Antibody replacements against a bacterial DUF4160 domain-containing protein

Target sequence: MGKIYSGDGWIIKVHCDDHPPIHAHVMHADGKASVAIDGSVINSGVPAKVMAEATRWILDNPAVVEAEWTKMNDPRKR

Starting antibody Fv, numbered sequentially along each chain: VH: EVQLVQSGAEVKKPGESLKISCKGSGYIFTQYQLGWVRQMPGKGLEWMGIIVPDADITRYSPSFQGQVTISADKSITTAYLQWSSLKASDTAMYYCARYERGRGLDYWGQGTLVTVSS VL: DIVMTQTPLSSPVTLGQPASISCRSSQSYLRSSGSSYFSWLQQRPGQPPRLLIYDVSNRYSGVPDRFSGSGAGTDFTLKISRVEAEDVGVYYCMQTYGVRITFGGGTKVEIK

Predicted structure:
Amino acid sequence: MGKIYSGDGWIIKVHCDDHPPIHAHVMHADGKASVAIDGSVINSGVPAKVMAEATRWILDNPAVVEAEWTKMNDPRKR
Amino acid sequence: EVQLVQSGAEVKKPGESLKISCKGSGYIFTQYQLGWVRQMPGKGLEWMGIIVPDADITRYSPSFQGQVTISADKSITTAYLQWSSLKASDTAMYYCARYERGRGLDYWGQGTLVTVSS
Amino acid sequence: DIVMTQTPLSSPVTLGQPASISCRSSQSYLRSSGSSYFSWLQQRPGQPPRLLIYDVSNRYSGVPDRFSGSGAGTDFTLKISRVEAEDVGVYYCMQTYGVRITFGGGTKVEIK
């Protein structure tokens, strides 16, 4: 299902049928964000404390994001 | 139009501190990381590190970890590169550059020449 | 660590003649995963670098079509079909993986 991390009231997940560059999504009740493993961020309403923790995790775990991306975005497995 | 404007040239002595700046304009500052690149006289480009302004997170090249401090003030769309104690070997041109997702370093500042001599 | 080796170190070229610059990465470029990106920079004398080619072969805005990039895996090439006086400078390859950036050592193009 693409979830790779859980925080208190929020998750990080990788979507199916997504496009490069490699990125993950931060999902929170107040909003969502896209964070690429290169550190680029598009934030739509995710609280600052959550964004800091989520971005730090993604930048510290690029191999985990990359592995899930490959799994979720392999056209041969859909 | 995107611009990165750096602070002016510096002439310093060994042991002095220094903080140079890079002001971004013409784009949403918090959506892009901003990196610092050193170029010693007559030499190539060396990546020093980046800051992710939205999250106030820095990452350094191993060669520069502990040697410099990268920071930003997003309220004035400005990034900084800072030394606590300059060495003569820090004499170089320093560039800031914006990272564009999927393209790399697409906009560059004009450079700040730092000269450290006794 | 990724090492980017450029050849030649210097490329003197007669005006109007082609130039070819090679860059070899010590680790494979994984274009299909979207985790790594390969670019070329140009630095004219006394100027900051500028982005020339991104994602191996795409010319950045305002870059003349005499510049072309190609490559895969560990081997990449920048070609200038007909060198002009304004093309004098140093050319750098650049590879990114996550937040890590690596530059090649540079290739000086000069008019002979």
């Amino acid at each position: 299902m693409g979830k790779i991390y859980s925080g208190d009231g929020w998750i990080i997940k990788v979507h199916c049928d997504d496009h490069p560059p490699i990125h993950a999504h931060v999902m929170h009740a107040d909003g969502k964000a896209s964070v690429a493993i290169d550190g680029s961020v598009i934030n739509s309403g995710v609280p600052a404390k959550v964004m800091a923790e989520a971005t730090r995790w993604i930048l510290d775990n690029p191999a985990v994001v990359e592995a899930e991306w490959t799994k979720m975005n392999d056209p041969r497995k859909r | 139009e995107v611009q990165l404007v750096q602070s002016g040239a510096e002439v310093k002595k060994p042991g002095e501190s220094l903080k140079i700046s890079c002001k971004g304009s013409g784009y949403i500052f918090t959506q892009y990381q901003l990196g610092w690149v050193r170029q010693m006289p007559g030499k190539g480009l060396e990546w020093m590190g980046i800051i992710v302004p939205d999250a106030d997170i820095t990452r350094y090249s191993p060669s520069f970890q502990g040697q410099v401090t990268i920071s930003a003030d997003k309220s004035i769309t400005t990034a900084y590169l800072q030394w606590s104690s300059l060495k003569a070997s820090d004499t170089a041109m320093y560039y800031c550059a914006r990272y564009e997702r999927g393209r790399g370093l697409d906009y560059w500042g004009q450079g700040t020449l730092v000269t450290v001599s006794s | 660590d990724i090492v980017m080796t450029q050849t030649p170190l210097s490329s003197p070229v007669t005006l109007g003649q082609p130039a070819s610059i090679s860059c070899r990465s010590s680790q494979s470029y994984l274009r299909s995963s979207g985790s790594s990106y390969f670019s070329w920079l140009q630095q004219r004398p006394g100027q900051p670098p500028r982005l020339l080619i991104y994602d191996v072969s795409n010319r950045y805005s305002g870059v003349p079509d005499r510049f072309s990039g190609s490559g895969a895996g560990t081997d990449f090439t920048l070609k200038i079909s007909r060198v002009e006086a304004e093309d004098v400078g140093v050319y750098y390859c650049m590879q990114t993986y996550g937040v890590r950036i690596t530059f090649g050592g540079g290739t000086k193009v000069e008019i002979k």

All structures and outcomes here are computed from models of the interface, not measured.

1. What does light-chain G34V do in CDR-L1? Prediction: The mutant underperforms the starting design in silico. G34 makes a backbone hydrogen bond with target I22, and with valine the complex cannot be modelled reliably. The loop may need glycine's flexibility to make that bond.

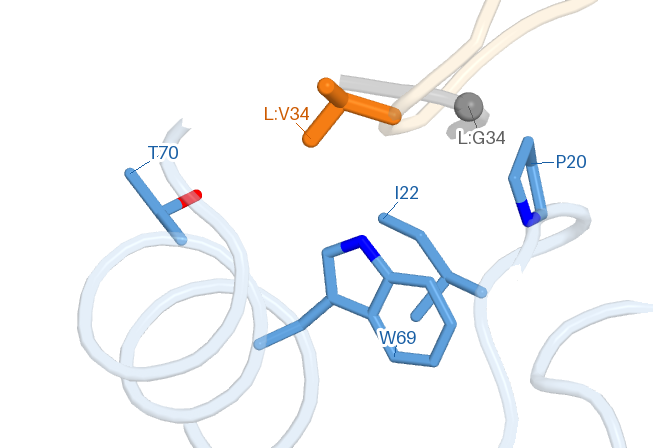
Light-chain G34V near target P20, I22 and W69, with the old side chain gray, the new one orange and target residues blue. Here and below, any dashes link polar atoms that lie close in one sampled model; the text counts only contacts that most of the models share.

2. How does heavy-chain I57Q fare in CDR-H2? Prediction: It is expected to be a weaker binder. Isoleucine rests against target helix residues T55 and R56, whereas the glutamine mutant has no dependable placement. This patch probably prefers a nonpolar partner.

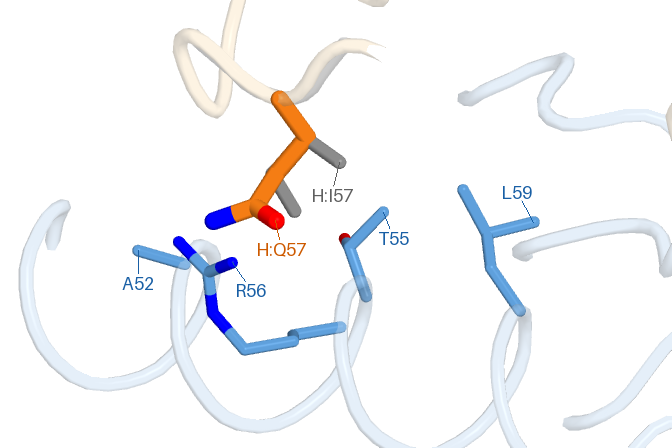
Heavy-chain I57Q, laid onto the earlier pose, near target T55 and R56.

3. What about light-chain G98R in CDR-L3? Prediction: Modelled affinity rises sharply. Glycine only grazes target I37 and D38, while arginine reaches target P62 and forms a salt bridge with E66, which likely explains the gain. Elsewhere, heavy-chain D54 gains a hydrogen bond to target N43, and light-chain Y97 loses its bond to E66. This becomes the best design so far.

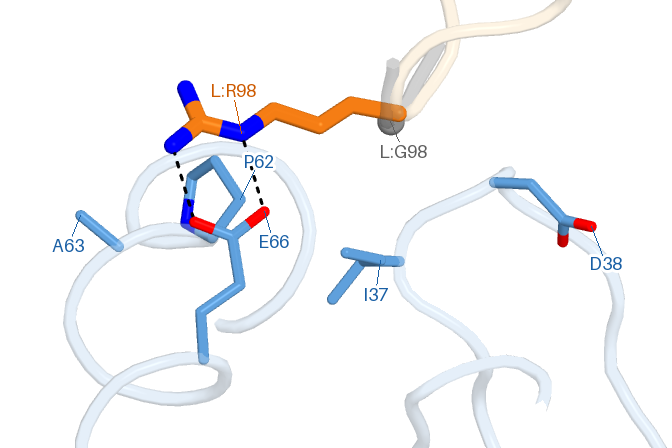
Light-chain G98R near target I37, D38, P62 and E66.

4. What if that design takes light-chain Y37M and R98N? Prediction: It underperforms badly in silico. Methionine loses the tyrosine's contact with target P21. Asparagine still touches target P62 and bonds to the I37 backbone, but cannot form the salt bridge. Target E66 also trades its hydrogen bond with light-chain S35 for one with Y97. Either replacement could be responsible.

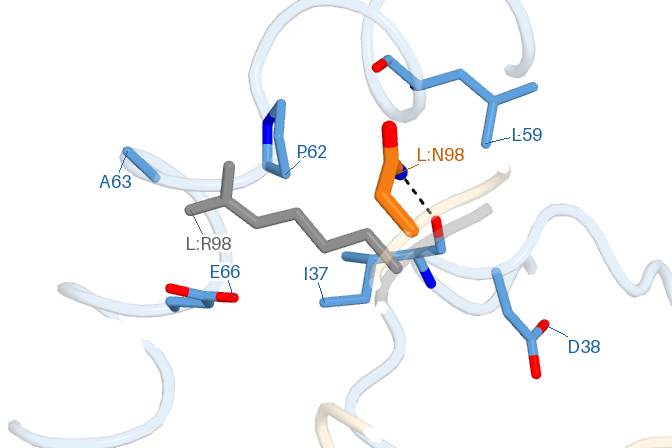
Light-chain R98N near target I37, P62 and E66.

5. How do heavy-chain Q33P and light-chain R98Y do together? Prediction: The pair is predicted to be harmful. In CDR-H1, proline touches target G39 and S40 but gives up glutamine's hydrogen bond to the D38 backbone. Tyrosine lies against target I37 and P62, offering E66 a hydrogen bond in place of a salt bridge. Other contacts shift too, so the lost charge is only one possible cause.

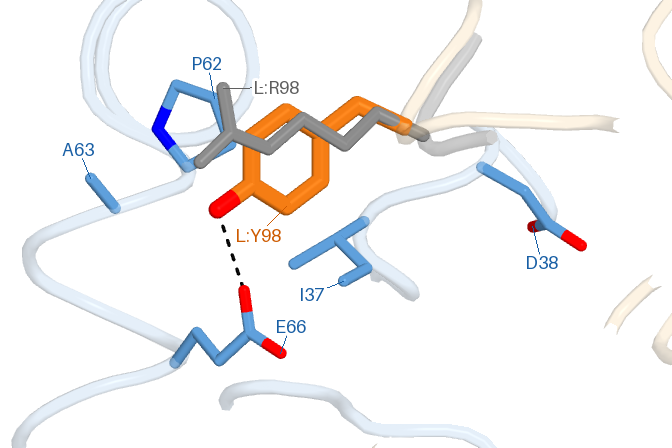
Light-chain R98Y near target I37, P62 and E66.

6. And heavy-chain D54N with light-chain R98E? Prediction: Computed affinity falls steeply. D54, in CDR-H2, had contacted target V41 and N43, and R98 had paired with target E66. The mutant yields no trustworthy complex. Repulsion between the new glutamate and E66 is plausible, though its effect cannot be separated from that of D54N.

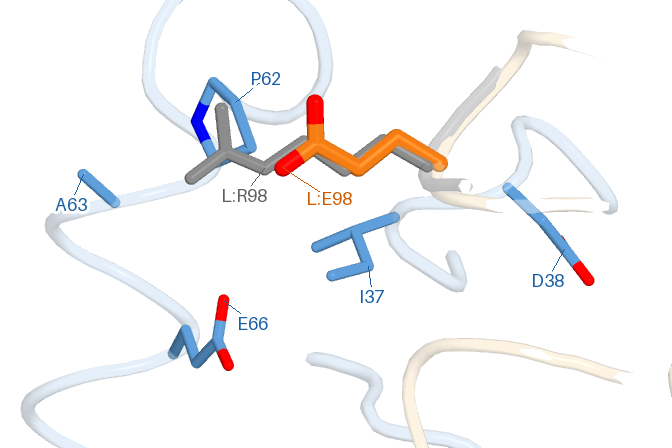
Light-chain R98E near target P62 and E66.

7. What follows from heavy-chain A55S and R59E in CDR-H2? Prediction: A weaker binder is expected. Serine touches target M51 and A52, where alanine touched T55. Glutamate exchanges arginine's salt bridge with target D60 for one with R56, but sits close to the negative D60. That repulsion may contribute, as may the loss of light-chain hydrogen bonds to target I22 and E66.

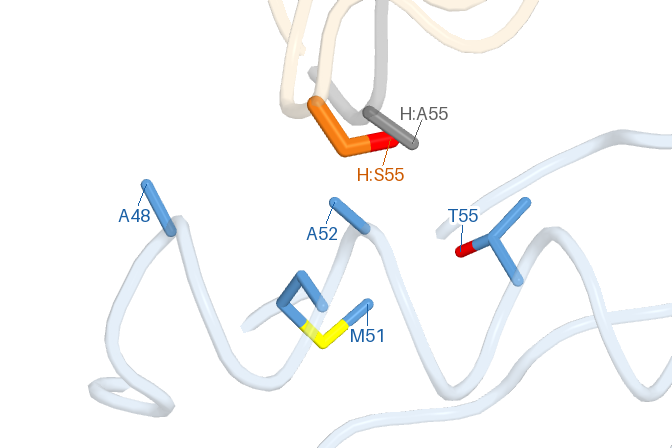
Heavy-chain A55S near target M51, A52 and T55.

8. What happens with light-chain S35T and V99I? Prediction: The mutant underperforms the best design so far in silico. Threonine touches target E66 without serine's hydrogen bond. Isoleucine keeps valine's contacts with target D38 and L59, adding G39 and a backbone bond with I37. The lost bond may outweigh these additions, but the two replacements are not tested apart.

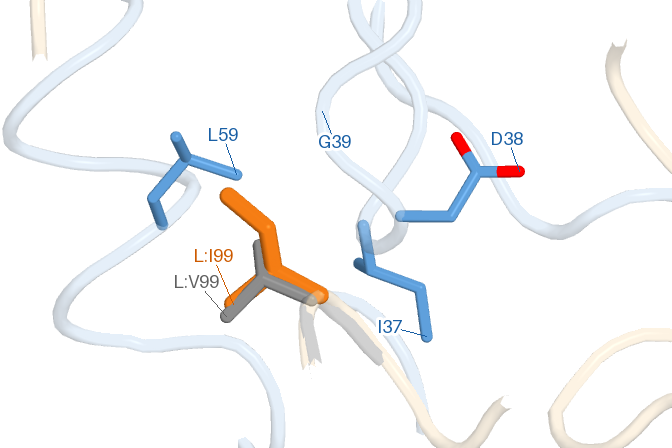
Light-chain V99I near target I37, D38, G39 and L59.

9. How does light-chain V99T compare? Prediction: Modelled affinity falls. Threonine meets target D38 and L59 just as valine does, so the contacts do not explain the result. Perhaps a hydroxyl is costly to bury beside leucine.

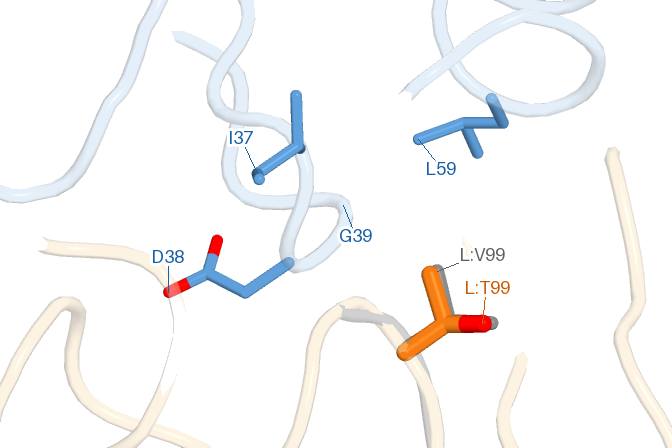
Light-chain V99T near target D38 and L59.

10. What does light-chain S35K bring to CDR-L1? Prediction: It is predicted to be very harmful. Serine hydrogen-bonds to target E66, but lysine settles against target I22 and forms no salt bridge. An opposite charge nearby seems to be of little use unless the geometry lets it pair.

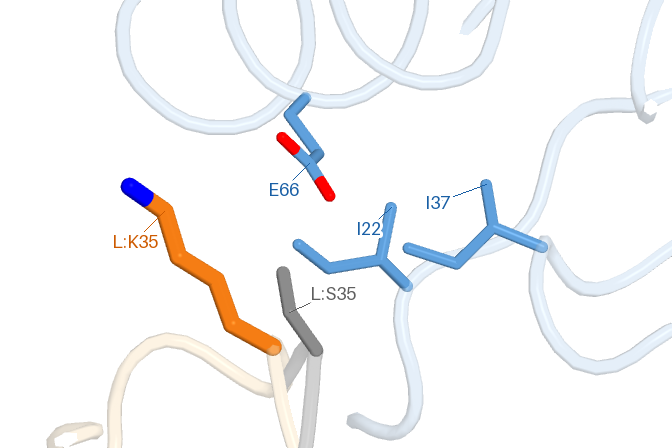
Light-chain S35K near target I22 and E66.

11. What is the effect of heavy-chain R59W? Prediction: The mutant is expected to be a much weaker binder. Tryptophan cannot reproduce arginine's salt bridge with target D60, and no convincing binding mode emerges. As with R59E, the result suggests that this position wants a positive charge.

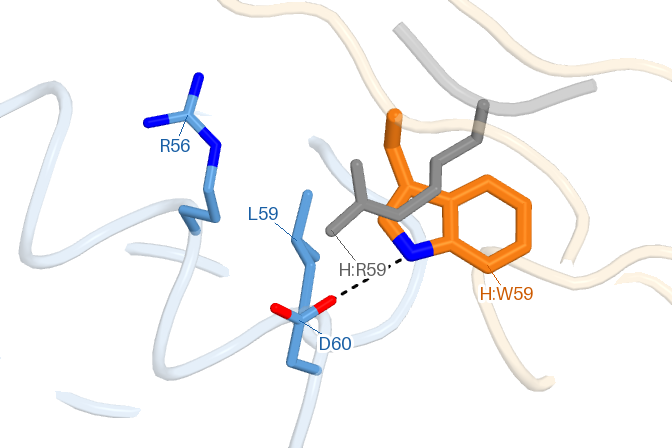
Heavy-chain R59W near target R56, L59 and D60.

12. Where does heavy-chain I57D lead? Prediction: Computed affinity drops a long way. Isoleucine had rested on target T55 and R56. Aspartate could in principle pair with that arginine, yet the antibody's placement becomes uncertain. Together with I57Q, this points to a need for nonpolar packing.

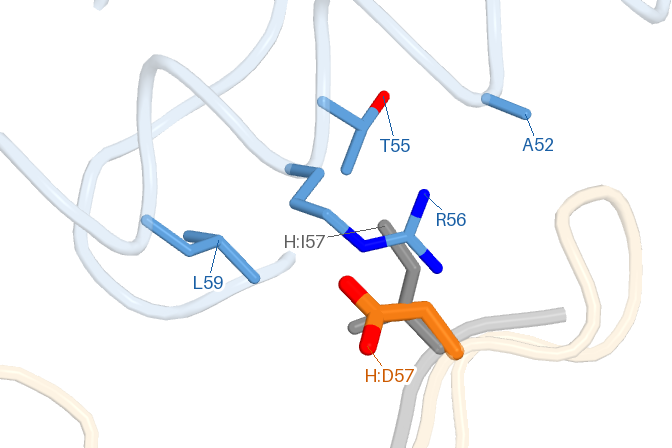
Heavy-chain I57D, laid onto the earlier pose, near target T55 and R56.

13. What about heavy-chain A55M with D56Q? Prediction: The pair underperforms markedly in silico. Methionine extends alanine's contact with target T55 to V41, M51 and A52, while position 56 makes no lasting contact before or after. However, heavy-chain V52 loses its contact with target G39, and heavy-chain D54 its bond to target N43. Methionine may crowd the site, or D56 may support the loop's shape.

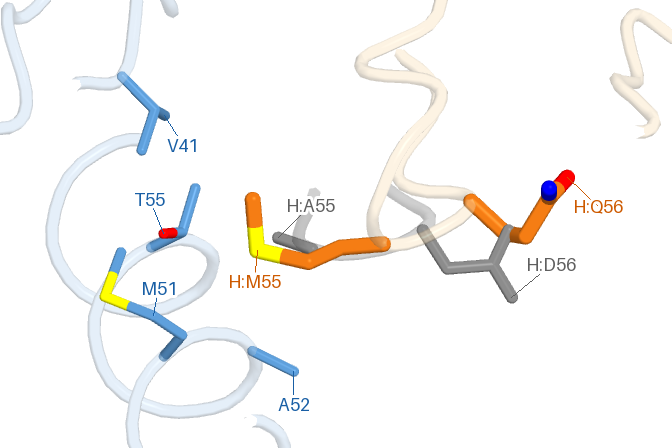
Heavy-chain A55M and D56Q with target V41, M51, A52 and T55.

14. How does heavy-chain Y99E fare in CDR-H3? Prediction: A far weaker binder is expected. Tyrosine both leans on target D38 and hydrogen-bonds to it. With glutamate the complex is not reliably predicted, possibly because an acid would now face another acid.

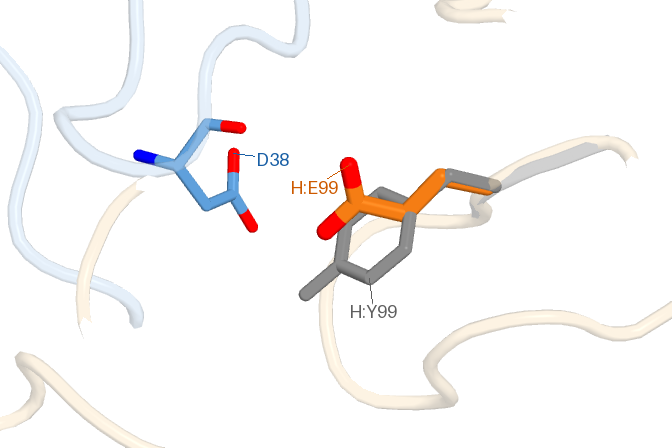
Heavy-chain Y99E, laid onto the earlier pose, near target D38.

15. And light-chain Y37E? Prediction: This replacement is predicted to be strongly harmful. The aromatic ring that lay against target P21 is gone, and the model finds no secure arrangement. Rings pack well on proline, a preference that would also fit the mutant carrying Y37M.

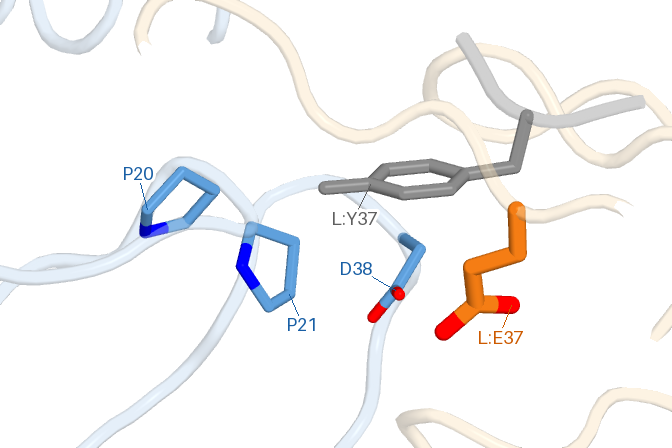
Light-chain Y37E near target P20, P21 and D38.

16. What comes of heavy-chain V52I with A55V? Prediction: The mutant outperforms the best design so far in silico, and both replacements are kept. Isoleucine retains the contact with target G39 but not V41. Valine at 55 keeps target T55 and adds M51 and A52, while heavy-chain D54 loses its bond to target N43. Compact nonpolar packing on the helix may explain the gain, though neither replacement can be credited alone.

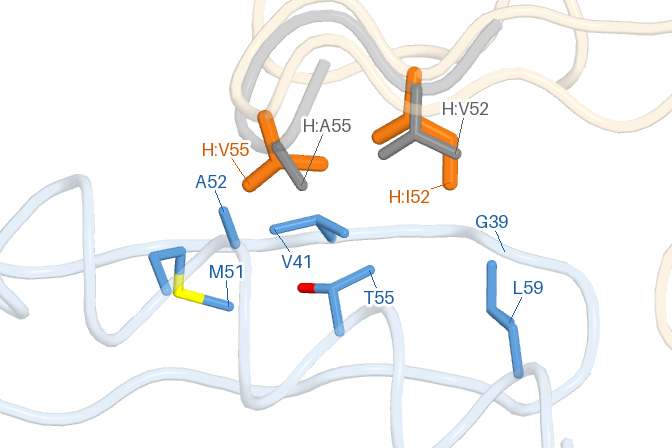
Heavy-chain V52I and A55V near target G39, M51, A52 and T55.

The best design overall carries light-chain G98R with heavy-chain V52I and A55V. It is expected to be a much stronger binder than the start, with moderate confidence in its modelled interface.

Final sequence: VH: EVQLVQSGAEVKKPGESLKISCKGSGYIFTQYQLGWVRQMPGKGLEWMGIIIPDVDITRYSPSFQGQVTISADKSITTAYLQWSSLKASDTAMYYCARYERGRGLDYWGQGTLVTVSS VL: DIVMTQTPLSSPVTLGQPASISCRSSQSYLRSSGSSYFSWLQQRPGQPPRLLIYDVSNRYSGVPDRFSGSGAGTDFTLKISRVEAEDVGVYYCMQTYRVRITFGGGTKVEIK

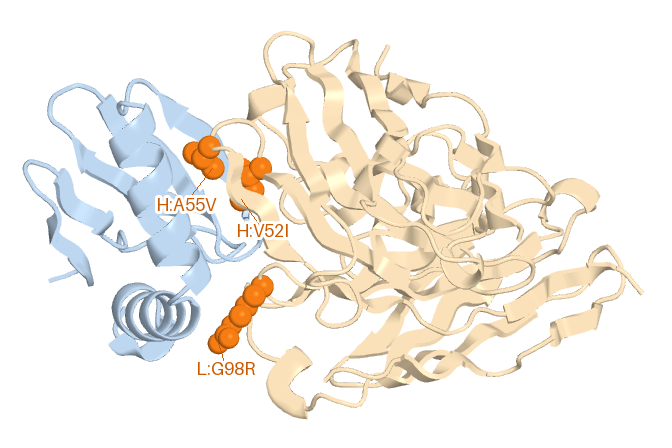
The final complex, with the target pale blue, the binder pale orange and the side chains that differ from the start as orange spheres.

What, then, does this target want from a binder? The predictions favor arginines that reach its acidic helix residues: light-chain R98 for target E66, the clearest single gain, and heavy-chain R59 for target D60. They favor nonpolar side chains in CDR-H2, with heavy-chain I57 on target T55 and R56, and the I52 and V55 pair on target G39 and the helix around A52. Tyrosine suits light-chain 37, against target P21, and heavy-chain 99, against target D38. Light-chain G34, S35 and V99 appear best left as they are. Heavy-chain Q33 and R101 also bond to the target's backbone, though the first is never replaced alone and the second not at all.

The predictions argue against acids near target D38, D60 or E66, polar replacements at heavy-chain 57 or light-chain 99, and larger side chains at light-chain 34 and 35. They also suggest caution with added contacts that come at the cost of an existing salt bridge.